User: The target is a copper amine oxidase N-terminal domain-containing protein from Bacillales.

Target sequence: MKKKYWVGIIVAMFLLGNATGAWAGSAWKEVKALFNPSLKVELNGQEIDGVKALQYNGSLYLPAKSVSDYFGLNSKLVFDNKANKLIIGGPMYVHLYDKDTANFFQIVINGNWRPSVMTDNRNLYSNYYMGVDFRLESEKGLSLDEYVKQALKNAFEYVKVNKQTNTKVAGAEAQVIDYETSDTVGKLVFIQKDSSFATLLFFVDRTRYQDKDLKEYDKIISSFNIK

Starting minibinder: PREFDFDDDDDFDDDDDEGDDSPPVNLTIDELEAIKELMKEAGFSDDSIYKFAHRLIEYLNQGYNRKARRLLEKLAEQIKAA

Backbone model:
Amino acid sequence: MKKKYWVGIIVAMFLLGNATGAWAGSAWKEVKALFNPSLKVELNGQEIDGVKALQYNGSLYLPAKSVSDYFGLNSKLVFDNKANKLIIGGPMYVHLYDKDTANFFQIVINGNWRPSVMTDNRNLYSNYYMGVDFRLESEKGLSLDEYVKQALKNAFEYVKVNKQTNTKVAGAEAQVIDYETSDTVGKLVFIQKDSSFATLLFFVDRTRYQDKDLKEYDKIISSFNIK
Amino acid sequence: PREFDFDDDDDFDDDDDEGDDSPPVNLTIDELEAIKELMKEAGFSDDSIYKFAHRLIEYLNQGYNRKARRLLEKLAEQIKAA
Repeated sequence: MKKKYWVGIIVAMFLLGNATGAWAGSAWKEVKALFNPSLKVELNGQEIDGVKALQYNGSLYLPAKSVSDYFGLNSKLVFDNKANKLIIGGPMYVHLYDKDTANFFQIVINGNWRPSVMTDNRNLYSNYYMGVDFRLESEKGLSLDEYVKQALKNAFEYVKVNKQTNTKVAGAEAQVIDYETSDTVGKLVFIQKDSSFATLLFFVDRTRYQDKDLKEYDKIISSFNIK
Repeated sequence: PREFDFDDDDDFDDDDDEGDDSPPVNLTIDELEAIKELMKEAGFSDDSIYKFAHRLIEYLNQGYNRKARRLLEKLAEQIKAA
């Protein structure tokens, strides 16, 4: 297989994302809407610039981009002409790379979460009450059990372990720990691939905890992938 | 072995980014692996592949779609130039 075809494949995949908005066959129809250039838009007591509203058929309409930007959605507007669908928000792929093993690690999180720590080996994403701390370490000569015992003794000394289960995640050996602290509830997931150890620390505010939050964590764990 | 040439033009003009509705750059793990293998086949050093992957992931994780797109375009150009 010739190497220049690989370059074309990568560029074509990238350019397909750029060209989707130019599809013919749109079902758009013209309507008349009213524009008020003097209309002021206020968010949480602050006037915001650059937001223009249209009145149509008795309703006010705001630009989707403005709504996404000002309401803290950590997602892009995607207009899928093929499906005739406007997507606001959606899943976000978060990656880590272990240079020692040359492996990629990925999870898919809620696109409304915001980053607060982002380093070569750590990504912390959360909203106001729940999140995930995604870490990667490389340590030769350790079993998963040894790594987890060290982590619980050193880095996670403050947690109360409620349950500890051996399992597999993405075909790799893993341990899932249900834990709590004085103000959080969550899961610790440790996953070993060769000398790479991935840690997912899921946390939720104890006073705001709901059953659906655990289902969100299970969904993110299921999205974990290694290459 | 080859070294990836990171552009000195890290300064993306803010004016050029205004009104840009570029689609998100979302790469699957298979696509990232394919990029890594392509760089190996093109003769890039392991260190250069690591630096490129790290920079690309940094942009992807932060949602810097324009920067990620330009980085991929630079890779295509450098492979083609060989």

Reply: All structures here are computed, and every verdict on binding rests on those predictions, not on measurement.

User: What do the binder swaps Asn26→Gln and Lys36→Arg do?

Reply: They bring a large predicted gain, and this candidate becomes the parent. Loop residue Asn26 has no steady contact, whereas the longer glutamine hydrogen-bonds to the target backbone at Pro91 and Tyr93. On helix 2, Arg36 keeps lysine's contacts with target Ala102 and Phe104 but leaves Tyr97. Glutamine's reach may explain the gain, though neither swap is isolated.

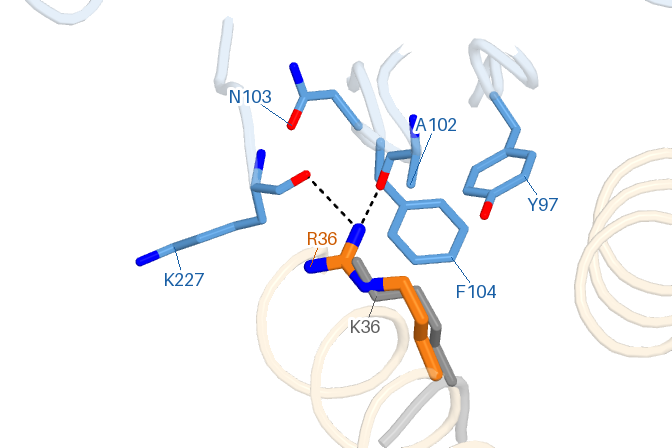
Lys36→Arg near Tyr97, Ala102 and Phe104, with the old side chain gray, the new one orange and target residues blue. Dashes in these pictures mark polar contacts in a single prediction; the text counts only contacts that most of the models share.

User: What about Leu60→Asn, on helix 3?

Reply: The predicted effect is neutral, so the parent stays. Packing against target His95 gives way to a hydrogen bond with the Tyr93 backbone, and the binder shifts. The trade appears even.

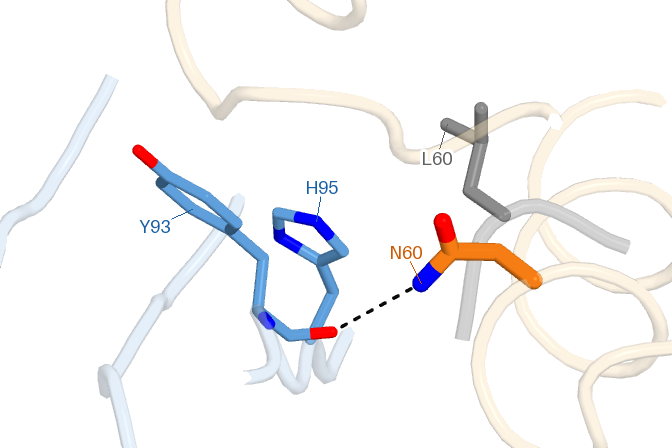
Leu60→Asn beside target Tyr93 and His95.

User: And Gln26→Asn with Arg36→Ala?

Reply: The pair is predicted to weaken binding greatly, leaving no reliable placement. Alanine cannot reproduce arginine's side-chain bond to target Ala102. Since the starting design docks with Asn26, truncating position 36 is the likelier cause.

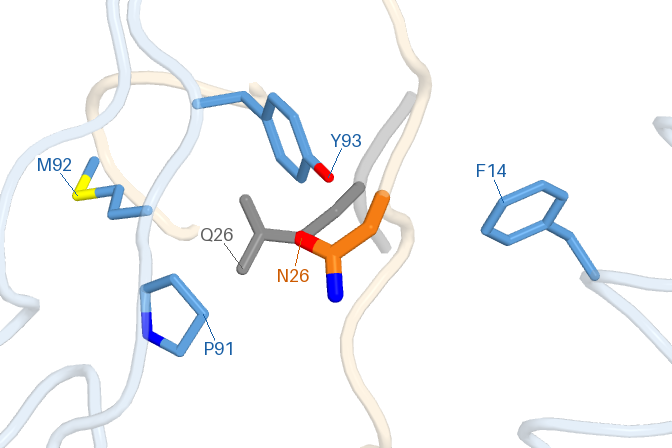
Gln26→Asn, overlaid on the earlier pose, near target Pro91 and Tyr93.

User: How does Ala53→Leu fare?

Reply: It is a predicted gain and is carried forward. In the parent, this helix 3 alanine touches only target Phe104, while leucine reaches Tyr97 too. The larger hydrophobic side chain probably fills space beside these rings.

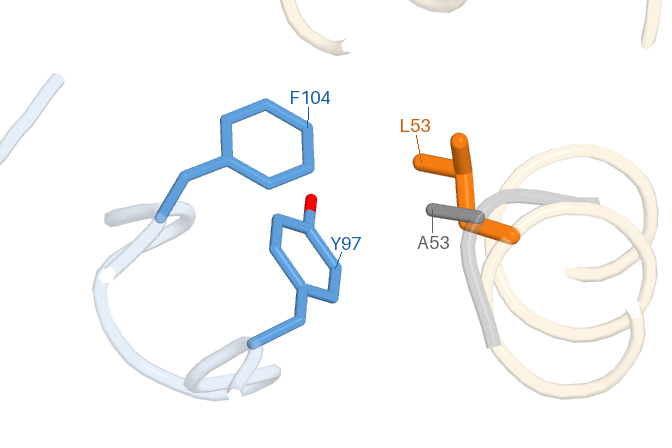
Ala53→Leu with target Tyr97 and Phe104.

User: What follows from Tyr50→Leu and Asn61→Val?

Reply: A large predicted loss, with no dependable pose. In the parent's helix 3, Tyr50 rests on target Tyr97 and Lys99, and Asn61 hydrogen-bonds to the His95 backbone. Both replacements lack polar groups, which may matter, but their effects cannot be separated.

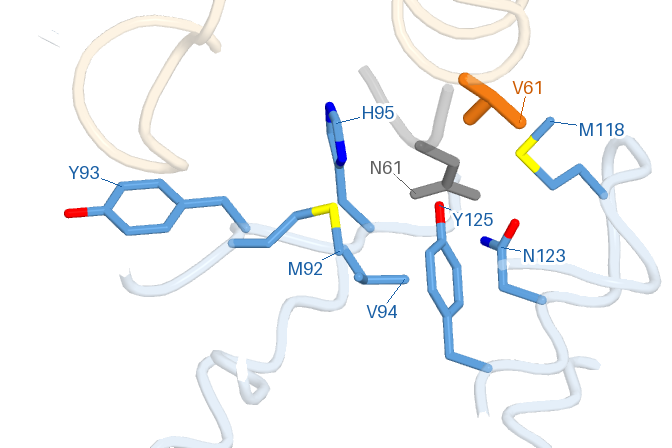
Asn61→Val near target Val94, His95 and Tyr125.

User: Does Asp20→Tyr change anything?

Reply: Predicted binding is essentially unchanged, and the swap is dropped. The loop aspartate has no steady partner, and tyrosine merely grazes target Leu77 and Phe79, apparently too lightly to matter.

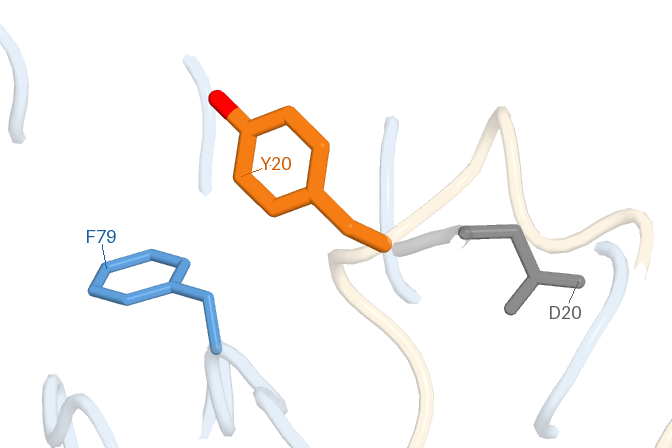
Asp20→Tyr near target Phe79, with the old binder overlaid on the new pose.

User: And Arg69→Tyr, on helix 4?

Reply: The predicted effect is negative. Arginine has no steady target contact, and tyrosine only brushes Phe14, Leu15 and Asn18. These contacts do not explain the decline.

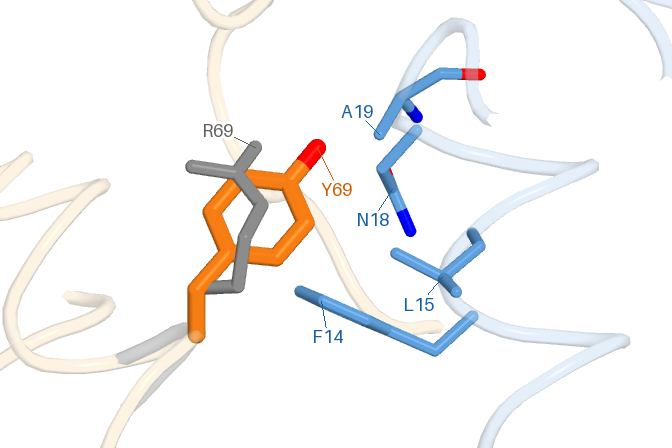
Arg69→Tyr near target Phe14, Leu15 and Asn18, with the old binder overlaid on the new pose.

User: What happens with Leu27→His and Asn61→Asp?

Reply: Predicted binding weakens sharply. Position 27, in the loop, loses its backbone bond to target Gln106. Asp61 still bonds to target His95 but gives up Val94, Met118 and Tyr125. The binder shifts and loses contacts with Tyr93, so the harm may spread beyond the swapped positions.

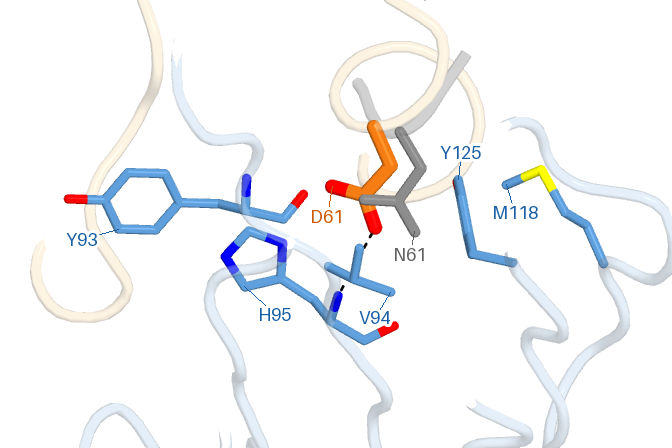
Asn61→Asp near target Val94, His95 and Tyr125, with the old binder overlaid on the new pose.

User: How about Glu18→Trp with Ile29→Leu?

Reply: That candidate is a predicted loss. Glu18 hardly touches the target, whereas tryptophan settles on Ala64 and Leu77. On helix 2, Leu29 keeps most of isoleucine's contacts but loses target Phe105, and the pose moves. Isoleucine's branching may fit better, though tryptophan could also be responsible.

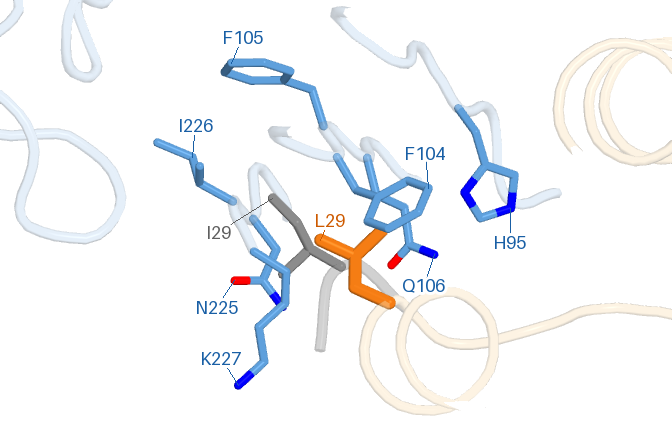
Ile29→Leu among target Phe104, Phe105, Gln106 and Ile226.

User: And Ile29→Tyr with Leu32→Ile?

Reply: The predicted effect is strongly negative, and no convincing complex forms. The parent's Ile29 nestles between target Phe104–Gln106 and Asn225–Lys227, while Leu32 lies on His95 and Phe104. Tyrosine may be too bulky, or isoleucine may branch too near the backbone.

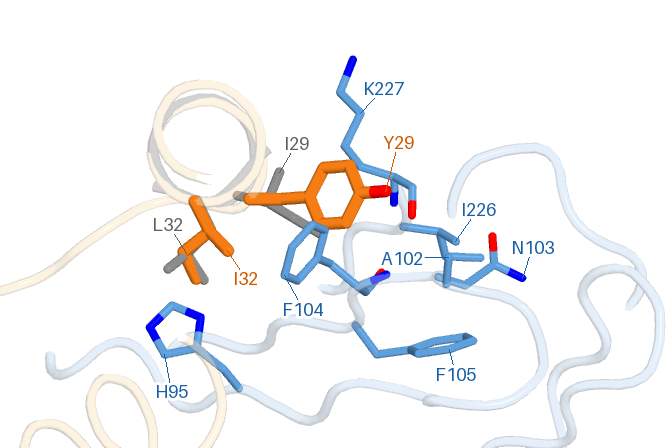
Ile29→Tyr and Leu32→Ile, overlaid on the earlier pose, near target His95, Phe104 and Ile226.

User: What do Leu32→Glu and Leu60→Asn give?

Reply: They give a large predicted loss and an unresolved pose. Both leucines pack against target His95 in the parent. Asn60 alone was neutral earlier, which points to Glu32: burying a charge against Phe104 is probably costly.

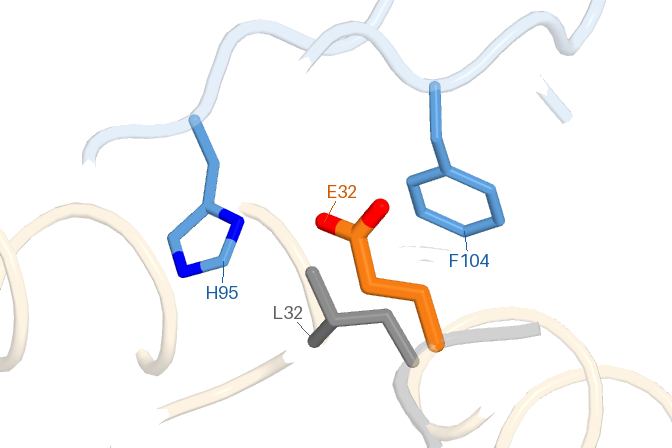
Leu32→Glu, overlaid on the earlier pose, beside target His95 and Phe104.

User: What about Gln26→Thr and Ile57→Met?

Reply: These are predicted to weaken binding greatly. Threonine touches target Tyr93 but lacks glutamine's bonds to the target backbone. On helix 3, Met57 extends from target His95 to Leu96, Tyr97 and Phe104, yet the binder shifts. Wider contact need not mean a better fit, and either swap could be at fault.

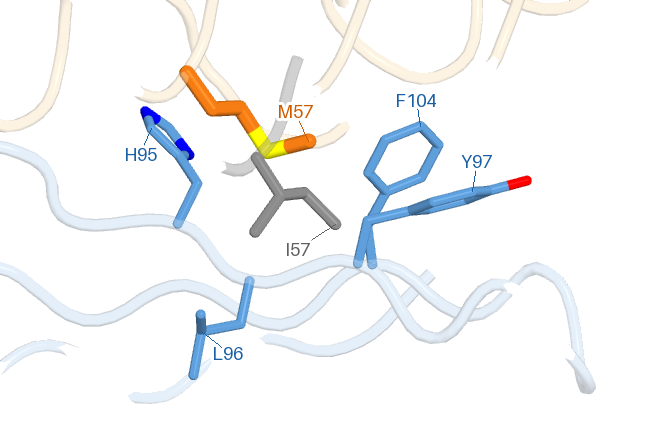
Ile57→Met with target His95, Leu96, Tyr97 and Phe104.

User: How do Glu33→Val and His54→Leu compare with the parent?

Reply: The predicted effect is positive, making this the new parent. Val33, on helix 2, touches target Phe104 and Lys227 just as glutamate does. Leu54, on helix 3, still rests on target Asp120 but loses histidine's hydrogen bond. Removing a charge beside Phe104 may help, though the contacts do not settle it.

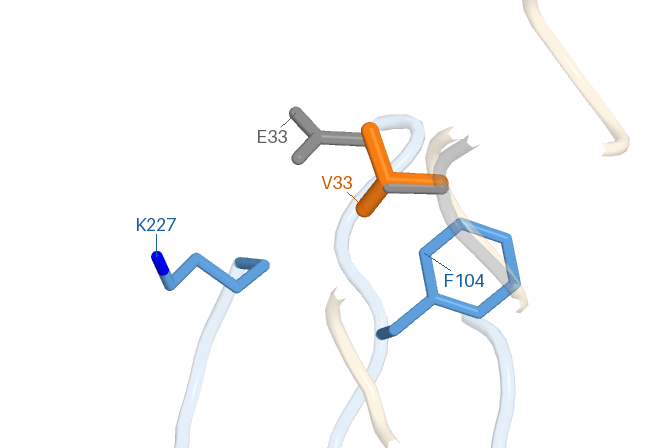
Glu33→Val beside target Phe104 and Lys227, with the old binder overlaid on the new pose.

User: And Val25→Gln with Leu32→Thr?

Reply: The predicted loss is large, with no trustworthy docking. Loop residue Val25 only skims target Asn18, so suspicion falls on Thr32, which is smaller and more polar than the leucine covering target His95 and Phe104.

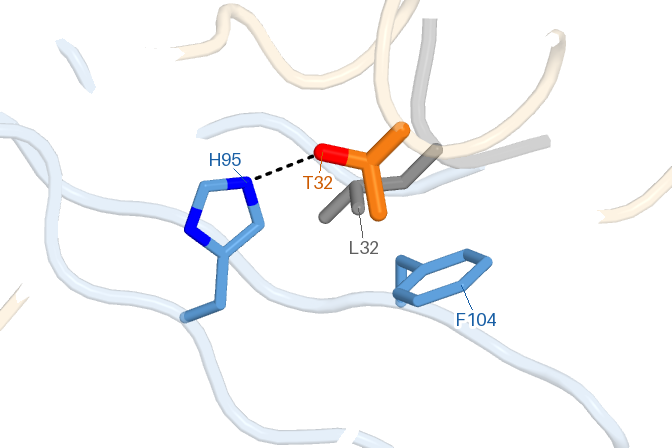
Leu32→Thr beside target His95 and Phe104.

User: What comes of Leu38→Ala and Tyr50→Asp?

Reply: They are predicted to strengthen binding, and both join the parent. On helix 2, position 38 moves from target Val7 to Trp6. Asp50 keeps tyrosine's contacts with target Tyr97 and Lys99 and adds a hydrogen bond to Tyr97, which binder Leu54 and Ile57 now also touch. A short polar group may let helix 3 settle closer, although Ala38 could contribute.

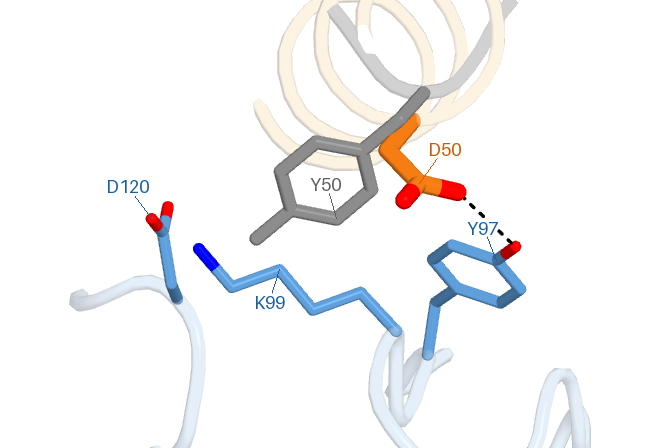
Tyr50→Asp near target Tyr97, Lys99 and Asp120.

User: What about Asp9→Val and Asp30→Glu?

Reply: There is no real predicted change, so the parent stands. Position 9, on helix 1, has no steady target contact either way. On helix 2, Glu30 preserves aspartate's salt bridge with target Lys227, suggesting that either acid serves.

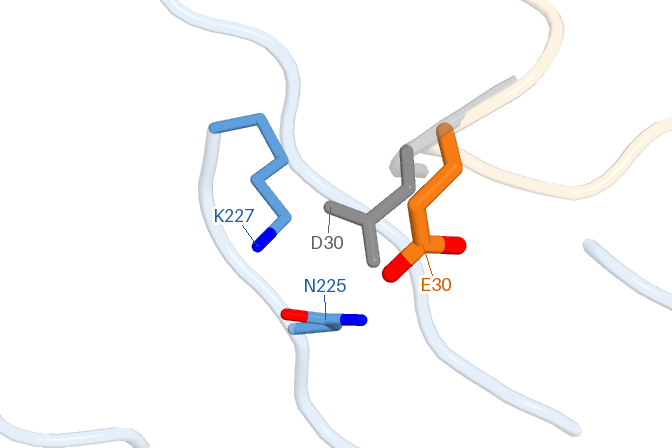
Asp30→Glu near target Asn225 and Lys227.

User: And Leu27→Ser with Leu60→Val?

Reply: A predicted loss results. Ser27 retains the parent's backbone bond, now made to target His95, but the shorter Val60 scarcely reaches that histidine. Binder Ile57 also leaves target Tyr97. Thinner packing is a plausible cause, with neither swap isolated.

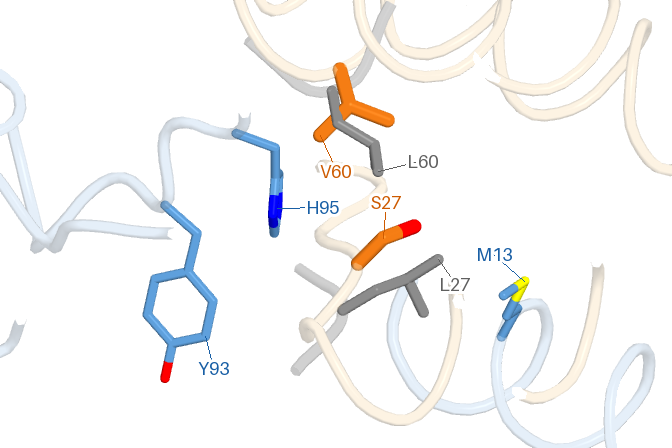
Leu27→Ser and Leu60→Val near target Met13, Tyr93 and His95.

User: What do Leu54→His and Asn61→Ser do?

Reply: Their predicted effect is negative. His54 adds a bond to the target backbone at Tyr97. Ser61 keeps its backbone bond to target Tyr125 but loses Val94 and the bond to His95, while binder Ile57 leaves Tyr97 and Phe104. These losses seem to outweigh the addition.

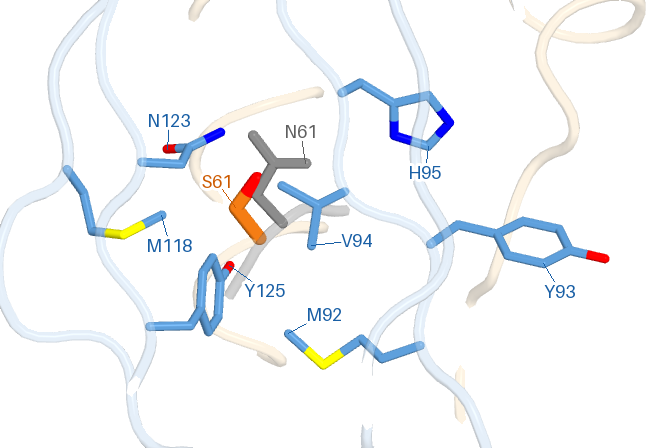
Asn61→Ser near target Val94, His95 and Tyr125.

User: Which design comes out best, and what does this target want?

Reply: The best carries Asn26→Gln, Glu33→Val, Lys36→Arg, Leu38→Ala, Tyr50→Asp, Ala53→Leu and His54→Leu. It has a confidently modelled interface and a large predicted gain over the start.

Final sequence: PREFDFDDDDDFDDDDDEGDDSPPVQLTIDELVAIREAMKEAGFSDDSIDKFLLRLIEYLNQGYNRKARRLLEKLAEQIKAA

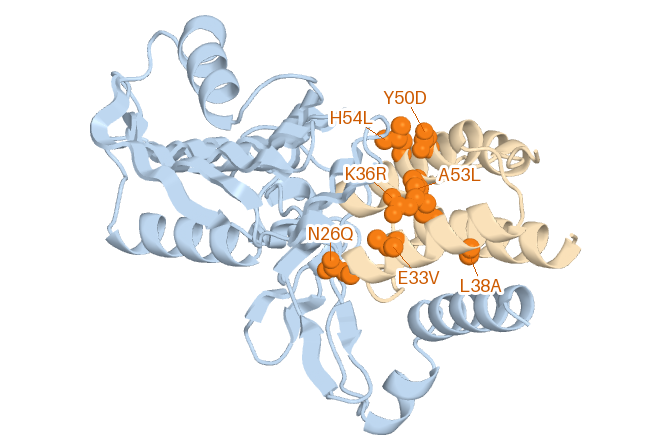
The final complex, with the target pale blue, the binder pale orange and side chains changed from the start as orange spheres.

The predictions favor hydrophobic cover over target His95, Tyr97 and Phe104, supplied by binder Leu32, Val33, Leu53, Leu54 and Ile57, with Ile29 reaching toward target Ile226. Only Leu53 has its benefit isolated.

Around this core, they favor polar side chains able to reach the target backbone: Gln26 to Pro91 and Tyr93, Arg36 to Ala102, and Asn61 to His95. Binder Asp50 suits target Tyr97, and either acid at position 30 pairs with Lys227. Position 60 tolerates leucine or asparagine.

The predictions argue against replacing binder Ile29, Leu32 or Asn61, or shortening Gln26 or Arg36, although that evidence comes from paired swaps. Aromatic rings that merely graze the target's edge bring no predicted benefit.